User: The target is an ECF-subfamily RNA polymerase sigma-70 factor from Sphingobacteriaceae.

Target sequence: MAKEKDRIRLRQLKAGDESVFSEIYDAHWESLFKYVIRILPDQDDAADIVQETFVTFWELRRQLDGVKTVKAYLFVMARNLAFRRFRDYVKRTEVEDKLVQFYGDPVVNLEQLVGAKELANLLDAEIEKLPKRMREVFVLSRKEHLSYKEIAERLHISDQTVKKQINNSLKYLRLKIDEEYIPYLMLLVIIDKLT

Starting minibinder: MIEEIFFQLAEQIAAFQMYLELKEDDDEDEEDRKEMLKYIQKNLKKTLKAAKKALKETDDPKEKAILKVFIKGIKKLQKKVEEELQ

Here is the predicted structure of the unmutated complex.
């Protein structure tokens, strides 16, 4: 039933029927957008991909031999266009803000997914580069699981100083996570949320 | 090497998300949906093999950690694909 209706629609499109094109657009644009936003978590980029998908679909209307269903074809086109844009995202250093806005802080999410041991391996060299007092505070907090109050008592400094040292350590470590890996790590967060 | 494994995995995630969207409308041919899942399954096997090979070959602790997380993710997606094929 659905395949036969789509065959009729495709023949009408080949003949240049704009009314059929509008019906296809109205039927599928929202589900395409919902799908594309999961690949490109930016509303403007997702909208551009959906628009390009439909423009390309109209332009190729005379070459749609072998298409079984319109919806599946549109989704394949949108996926390919979105993934090409996604590869460009991964190569750009400024994409982190968009990914963090949509999926959250990658350092926090990665620790939840992979555990402290794997995160420590990613950060070992940078933790060793922290100034001595910052490293001492950070290791007590992260590896010995001491509260800020317990750290303050052990090191004979104020709670406020401990909090400041932890925050400074986190800022330093975020700057030193290799930026080329941040988009890859965000993809792993997406896998967890999907499964 | 890690970049290629990443993009292979990202492609399979996107393909599985497409399967889920098309499944919801129930207008799709069941055989076409099954073919989509078998294609994803085949590619995940290739990606898993590449990730395990890369893990054995690298001495870099950062690469080891990333590859272990990739392998966990690949196996999670494989399980979901297998559940959908039942």
């Amino acid at each position: 039933m659905a395949k036969e209706k789509d065959r009729i629609r495709l023949r009408q499109l080949k003949a240049g029927d704009e009314s059929v094109f509008s019906e296809i657009y109205d039927a599928h644009w929202e589900s395409l957008f919902k799908y594309v936003i999961r690949i490109l978590p930016d509303q403007d980029d997702a909208a551009d991909i959906v628009q390009e998908t439909f423009v390309t679909f109209w332009e190729l209307r005379r070459q749609l031999d072998g298409v079984k269903t319109v919806k599946a074809y549109l989704f394949v086109m949108a996926r390919n266009l979105a993934f090409r844009r996604f590869r460009d995202y991964v190569k750009r250093t400024e994409v982190e803000d968009k990914l963090v806005q949509f999926y959250g802080d990658p350092v926090v999410n990665l620790e939840q997914l992979v555990g402290a041991k794997e995160l420590a391996n990613l950060l070992d060299a940078e933790i060793e580069k922290l100034p001595k007092r910052m490293r001492e505070v950070f290791v007590l907090s992260r590896k010995e699981h001491l509260s800020y109050k317990e750290i303050a008592e052990r090191l004979h400094i104020s709670d406020q100083t401990v909090k400041k040292q932890i925050n400074n350590s986190l800022k330093y470590l975020r700057l030193k996570i290799d930026e080329e890996y941040i988009p890859y790590l965000m993809l792993l967060v997406i896998i967890d949320k999907l499964t | 090497m890690i970049e290629e494994i990443f993009f292979q995995l990202a492609e399979q995630i996107a393909a599985f998300q497409m399967y889920l969207e098309l499944k919801e409308d129930d207008d799709e041919d069941e055989e076409d949906r099954k073919e989509m899942l078998k294609y994803i399954q085949k590619n995940l096997k290739k990606t898993l093999k590449a990730a395990k090979k890369a893990l054995k070959e690298t001495d870099d602790p950062k690469e080891k950690a990333i590859l272990k997380v990739f392998i966990k993710g690949i196996k999670k997606l494989q399980k979901k694909v297998e559940e959908e094929l039942q």

The structures are computed, so every effect on binding is a prediction rather than a measurement.

The binder's Met18, in helix 1, rests against the target's Tyr35, Phe75 and Val76. Is the predicted effect of M18L on affinity positive, negative, or null?

Expert: Essentially null. Leucine reaches the same three residues, which suggests that either hydrophobic side chain suits this patch. The starting design remains the reference, the best so far and the basis for the next variant.

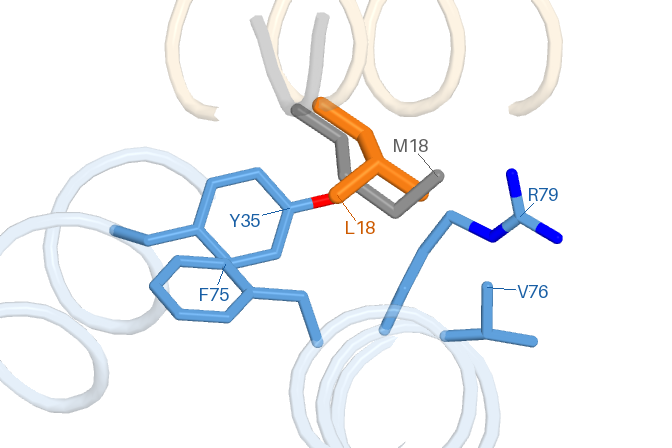
M18L beside target Tyr35, Phe75 and Val76, with the old side chain gray, the new one orange and target residues blue. Here and below, any dashes link polar atoms that lie close in one sampled model; the description keeps to bonds found in a majority of the models.

User: Binder Ala10 touches target Phe83 and Leu187, while binder Glu11 meets Phe83 and forms a salt bridge with target Arg87. If A10V and E11D were made, would binding suffer?

Expert: Yes, predicted binding would suffer badly. The variant has no reliable pose from which to read contacts. Valine may crowd the interface, or the shorter aspartate may fall short of its partner, but their effects cannot be separated.

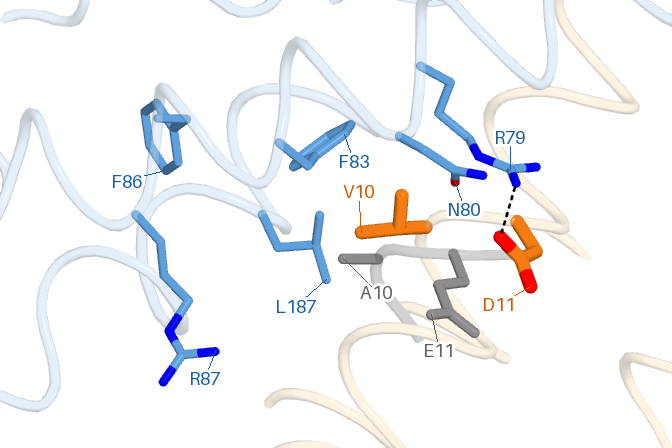
A10V and E11D near target Arg79, Phe83, Arg87 and Leu187.

User: Binder Leu22 lies against target Lys71, Ala72 and Phe75. Would you expect L22W to help this binder engage the target?

Expert: No, it is expected to hinder engagement severely. The binder cannot be placed with confidence. Possibly tryptophan's double ring is too bulky for the space leucine occupies.

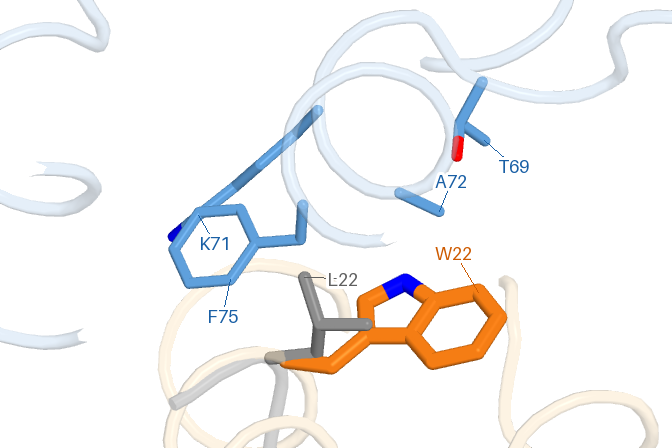
L22W laid onto the reference pose, beside target Lys71, Ala72 and Phe75.

User: Binder Ala14 touches target Arg79 and makes a backbone hydrogen bond to target Tyr35. Binder Gln17 contacts target Tyr35, Arg38 and Leu194. A14T with Q17M: keep or toss, binding-wise?

Expert: Keep; predicted binding improves, and this becomes the reference. Thr14 retains alanine's contacts, reaches target Ile39 and hydrogen-bonds to Arg79, which also gains contacts with binder Glu11 and Met18. Met17 offers a more hydrophobic chain to glutamine's former neighbors. Either the added hydrogen bonding or the greasier packing could help, so neither replacement gets sole credit.

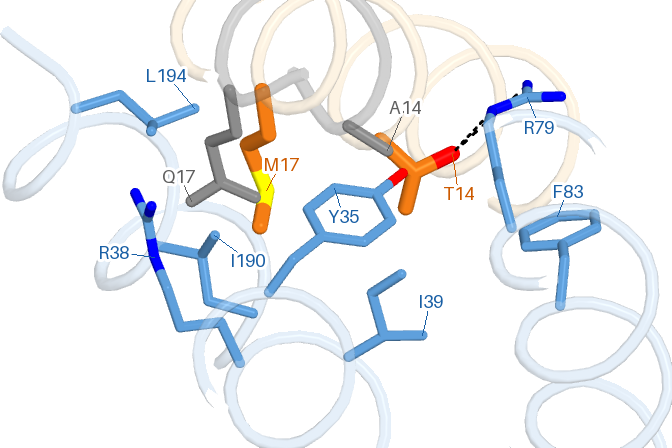
A14T and Q17M among target Tyr35, Arg38, Ile39, Arg79 and Leu194.

User: In helix 3, binder Val69 touches target Glu118 and Leu188. Is the effect of V69I on affinity positive, negative, or null?

Expert: Positive, by the prediction. Ile69 nestles among target Leu122, Tyr184, Leu185 and Leu188, where its extra carbon probably fills a hydrophobic hollow more fully. Binder Lys62 also gains a salt bridge to target Glu180. V69I joins the reference.

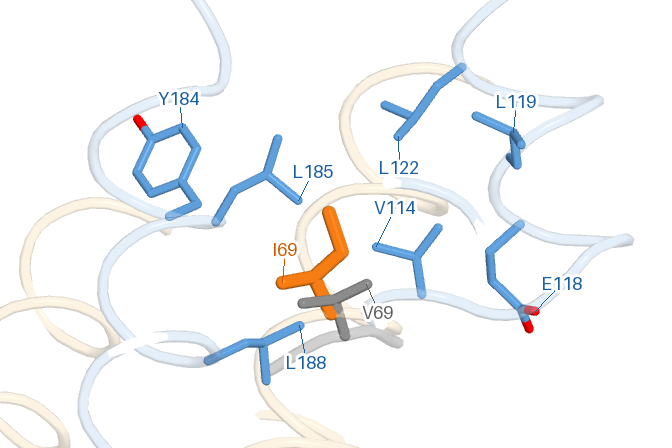
V69I facing target Leu122, Tyr184, Leu185 and Leu188.

User: Binder Ile13 sits against target Leu187 and Ile191, and Asp25, in a binder loop, only grazes target Lys71. Would binding suffer with I13V and D25E?

Expert: Yes, modeled binding would suffer greatly. Val13 keeps both partners, and Glu25 forms a salt bridge with Lys71 and a hydrogen bond to target Ser31. However, binder Phe6 and Phe7 both lose target Phe86. Looser packing along helix 1 may outweigh the polar gains, though either replacement could be responsible.

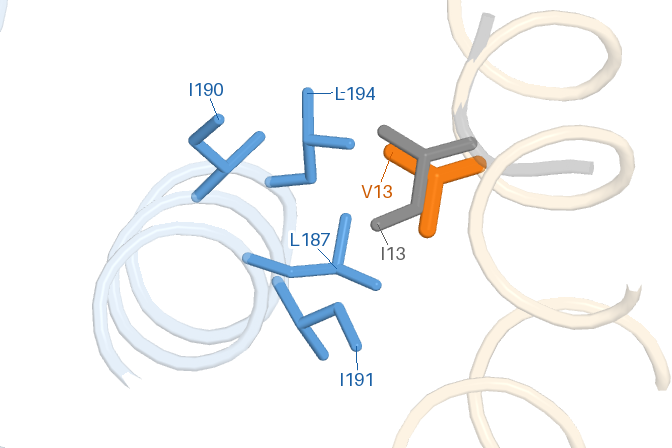
I13V near target Leu187, Ile190 and Ile191.

User: Binder Ile2 leans on target Tyr184. Would you expect I2V to help engagement?

Expert: No, predicted engagement seems unaffected. The shorter valine only brushes Tyr184, suggesting that this contact at the tip of the helix contributes little. The reference keeps Ile2.

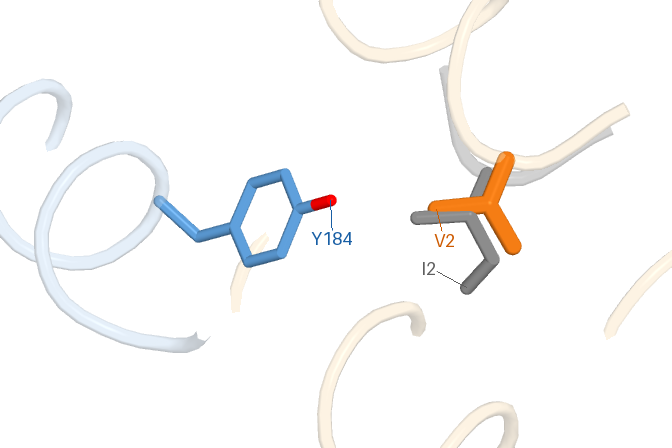
I2V beside target Tyr184.

User: Binder Phe7 contacts target Phe83, Phe86, Arg87 and Val90. F7E: keep or toss?

Expert: Toss; computed binding worsens sharply. Glu7 finds a salt bridge with target Arg79, but the ring's contacts vanish, and binder Phe6 loses target Phe86 and Val90. A charge pair apparently cannot make up for aromatic packing on this largely hydrophobic surface.

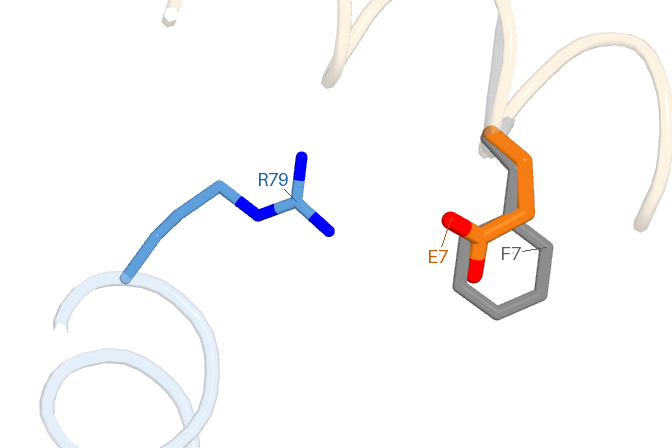
F7E and target Arg79, with the reference binder laid onto the variant's pose.

User: Binder Glu11 now holds target Arg79 through a salt bridge and a backbone hydrogen bond, and touches target Phe83. Is the effect of E11T positive, negative, or null?

Expert: Strongly negative for predicted affinity. Thr11 makes no consistent contact with the target, and binder Phe7 and Leu22 each lose some packing. Threonine likely lacks both the reach and the charge to hold the arginine.

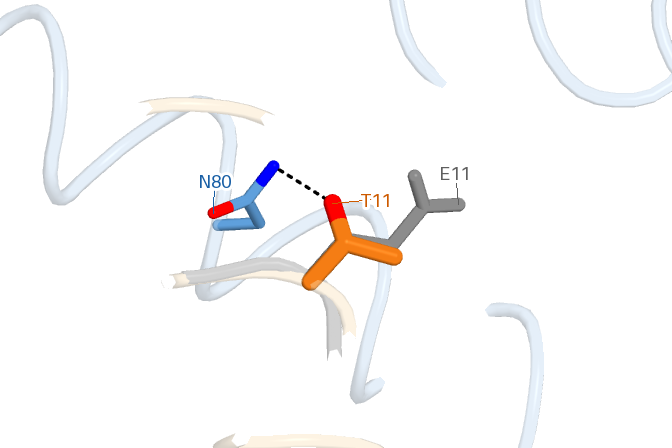
E11T and target Asn80, with the reference binder laid onto the variant's pose.

User: Binder Ala65, in helix 3, touches target Leu122. If A65K were made, would binding suffer?

Expert: No, binding is actually predicted to improve. Lys65 keeps Leu122, reaches target Tyr181 and forms a salt bridge with target Asp124. Lysine plausibly suits this spot because its hydrocarbon stem can pack while its tip pairs with the acid. Binder Lys72 also pairs with target Glu118, and it and binder Lys76 hydrogen-bond to the target backbone at Val114 and Leu113, respectively. A65K enters the reference.

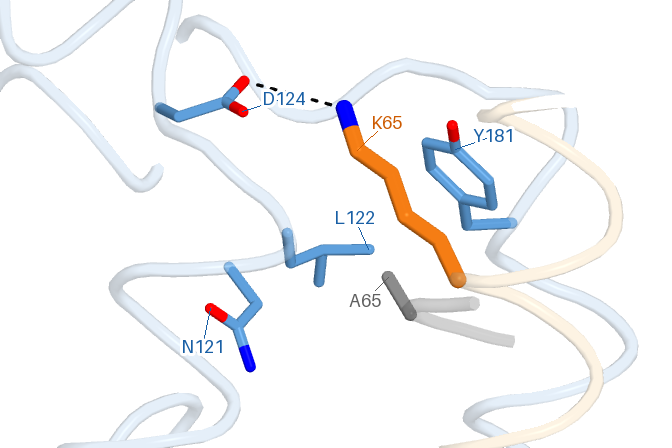
A65K among target Leu122, Asp124 and Tyr181.

User: With binder Lys65 contacting target Leu122, Tyr181 and Asp124, would you expect K65M to help engagement?

Expert: No, it should hinder engagement greatly, according to the prediction. Met65 still meets Leu122 and Tyr181 and adds target Asn121, but the salt bridge disappears, as does binder Lys72's hydrogen bond to target Val114. Since methionine is similar in size, the positive charge appears to be what matters.

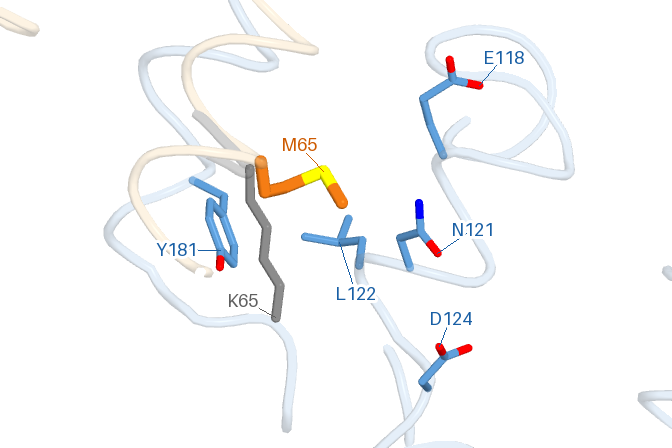
K65M near target Asn121, Leu122, Asp124 and Tyr181.

User: In the current reference, binder Ile69 rests on target Tyr184, Leu185 and Leu188. I69E: keep or toss, binding-wise?

Expert: Toss; predicted binding is far weaker. Glu69 finds no stable partner, and the distant salt bridge between binder Glu11 and target Arg79 is lost too. Burying a carboxylate among hydrophobic residues is costly, which may unsettle the wider interface.

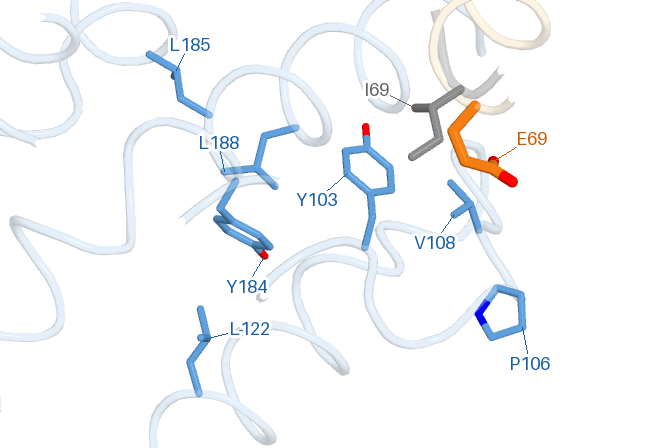
I69E near target Leu122, Tyr184, Leu185 and Leu188.

User: Binder Glu21 lies against target Tyr35 and Phe75 and forms a salt bridge with target Arg38. Binder Ile66 touches target Tyr181 and Tyr184. Is the effect of E21M with I66L positive, negative, or null?

Expert: Negative, with a large predicted loss. Met21 keeps both aromatic partners and adds target Lys34, but gives up the salt bridge. Leu66 retains both tyrosines, while binder Ile2 and Ile69 lose Tyr184. The missing charge, the altered branching or both could be the cause.

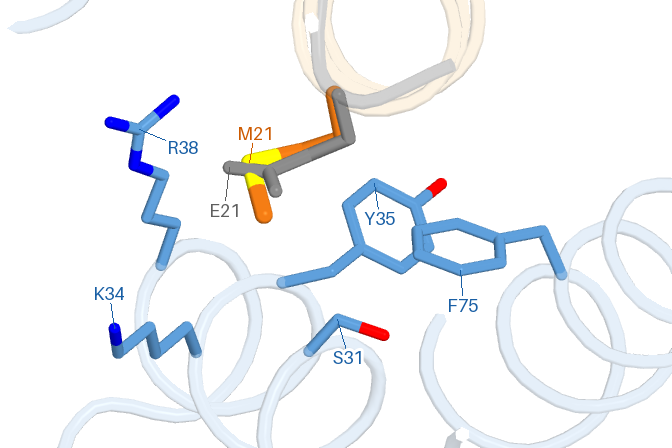
E21M beside target Lys34, Tyr35, Arg38 and Phe75.

User: Binder Phe6 spans target Phe86, Val90, Tyr184 and Leu187. If F6L were made, would binding suffer?

Expert: Yes, computed binding would suffer heavily. Leu6 touches only target Tyr181 and Tyr184, and new contacts from binder Ala10 and Phe70 do not compensate. The ring probably joins two hydrophobic patches that leucine cannot cover at once.

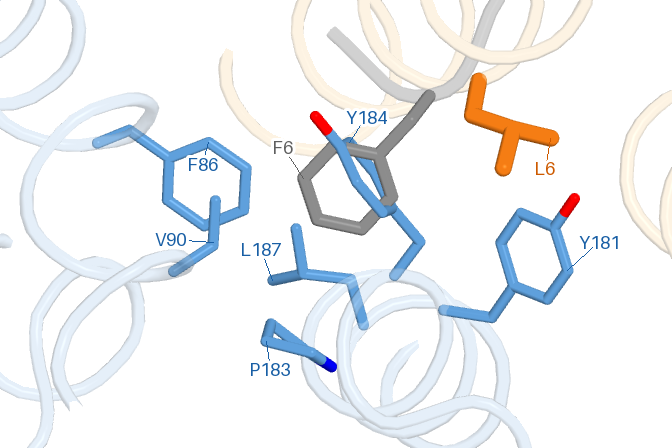
F6L among target Phe86, Val90, Tyr181, Tyr184 and Leu187.

User: Binder Ala10 now touches only target Phe83, and Asp32, in binder helix 2, skims target Lys3 and Lys68. Would you expect A10I with D32K to help engagement?

Expert: No, the pair is predicted to hinder it. Ile10 adds target Phe86 and Leu187, and Lys32 hydrogen-bonds to target Thr69, but binder Phe6 loses Phe86. Isoleucine may displace that neighboring ring, or the target's lysines may repel Lys32; the contacts do not settle which.

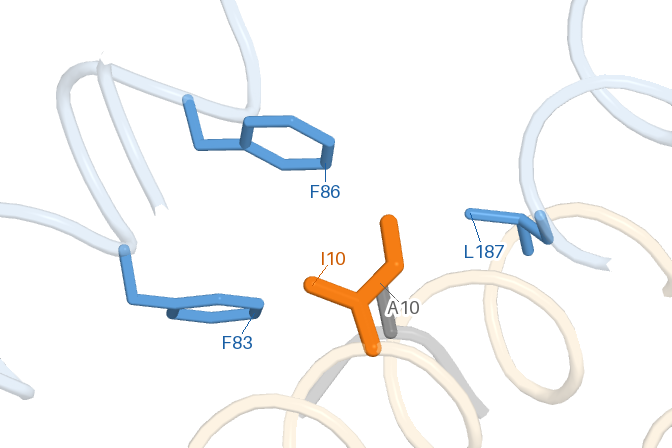
A10I facing target Phe83, Phe86 and Leu187.

User: The reference still has binder Ala10 against target Phe83. A10K: keep or toss?

Expert: Toss; predicted binding worsens drastically, and no trustworthy pose emerges. A long, charged chain probably fits poorly in this tight, nonpolar spot. A preference for a small residue would also fit the valine and isoleucine variants, although each carries a second replacement.

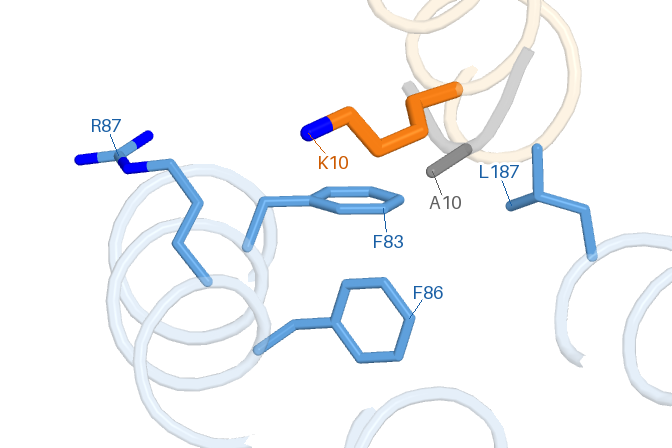
A10K near target Phe83, Phe86, Arg87 and Leu187.

User: Which design comes out best overall?

Expert: The one carrying A14T, Q17M, A65K and V69I. It is predicted to bind far better than the start, and its interface is modeled with confidence.

Final sequence: MIEEIFFQLAEQITAFMMYLELKEDDDEDEEDRKEMLKYIQKNLKKTLKAAKKALKETDDPKEKKILKIFIKGIKKLQKKVEEELQ

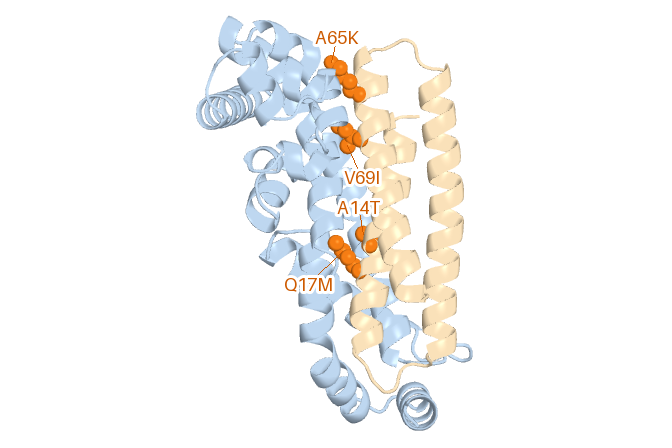
The whole final complex, with the target pale blue, the binder pale orange and side chains that differ from the start as orange spheres.

User: What does this target want from a binder?

Expert: On binder helix 1, the predictions favor aromatic rings at 6 and 7 for the patch around target Phe86 and Val90, a small residue at 10, and glutamate at 11 for target Arg79. Binder Thr14 and Met17 are favored as a pair. On helix 3, they favor lysine at 65 for target Asp124 and isoleucine at 69 against target Tyr184, Leu185 and Leu188.

Binder position 2 tolerates valine, and 18 tolerates leucine. The binder's Ile13, Glu21 and Ile66 seem worth retaining, though that evidence comes from paired replacements.

The predictions argue against charge at binder positions 7, 10 and 69, extra bulk at 10 and 22, and removing the charges at 11 and 65.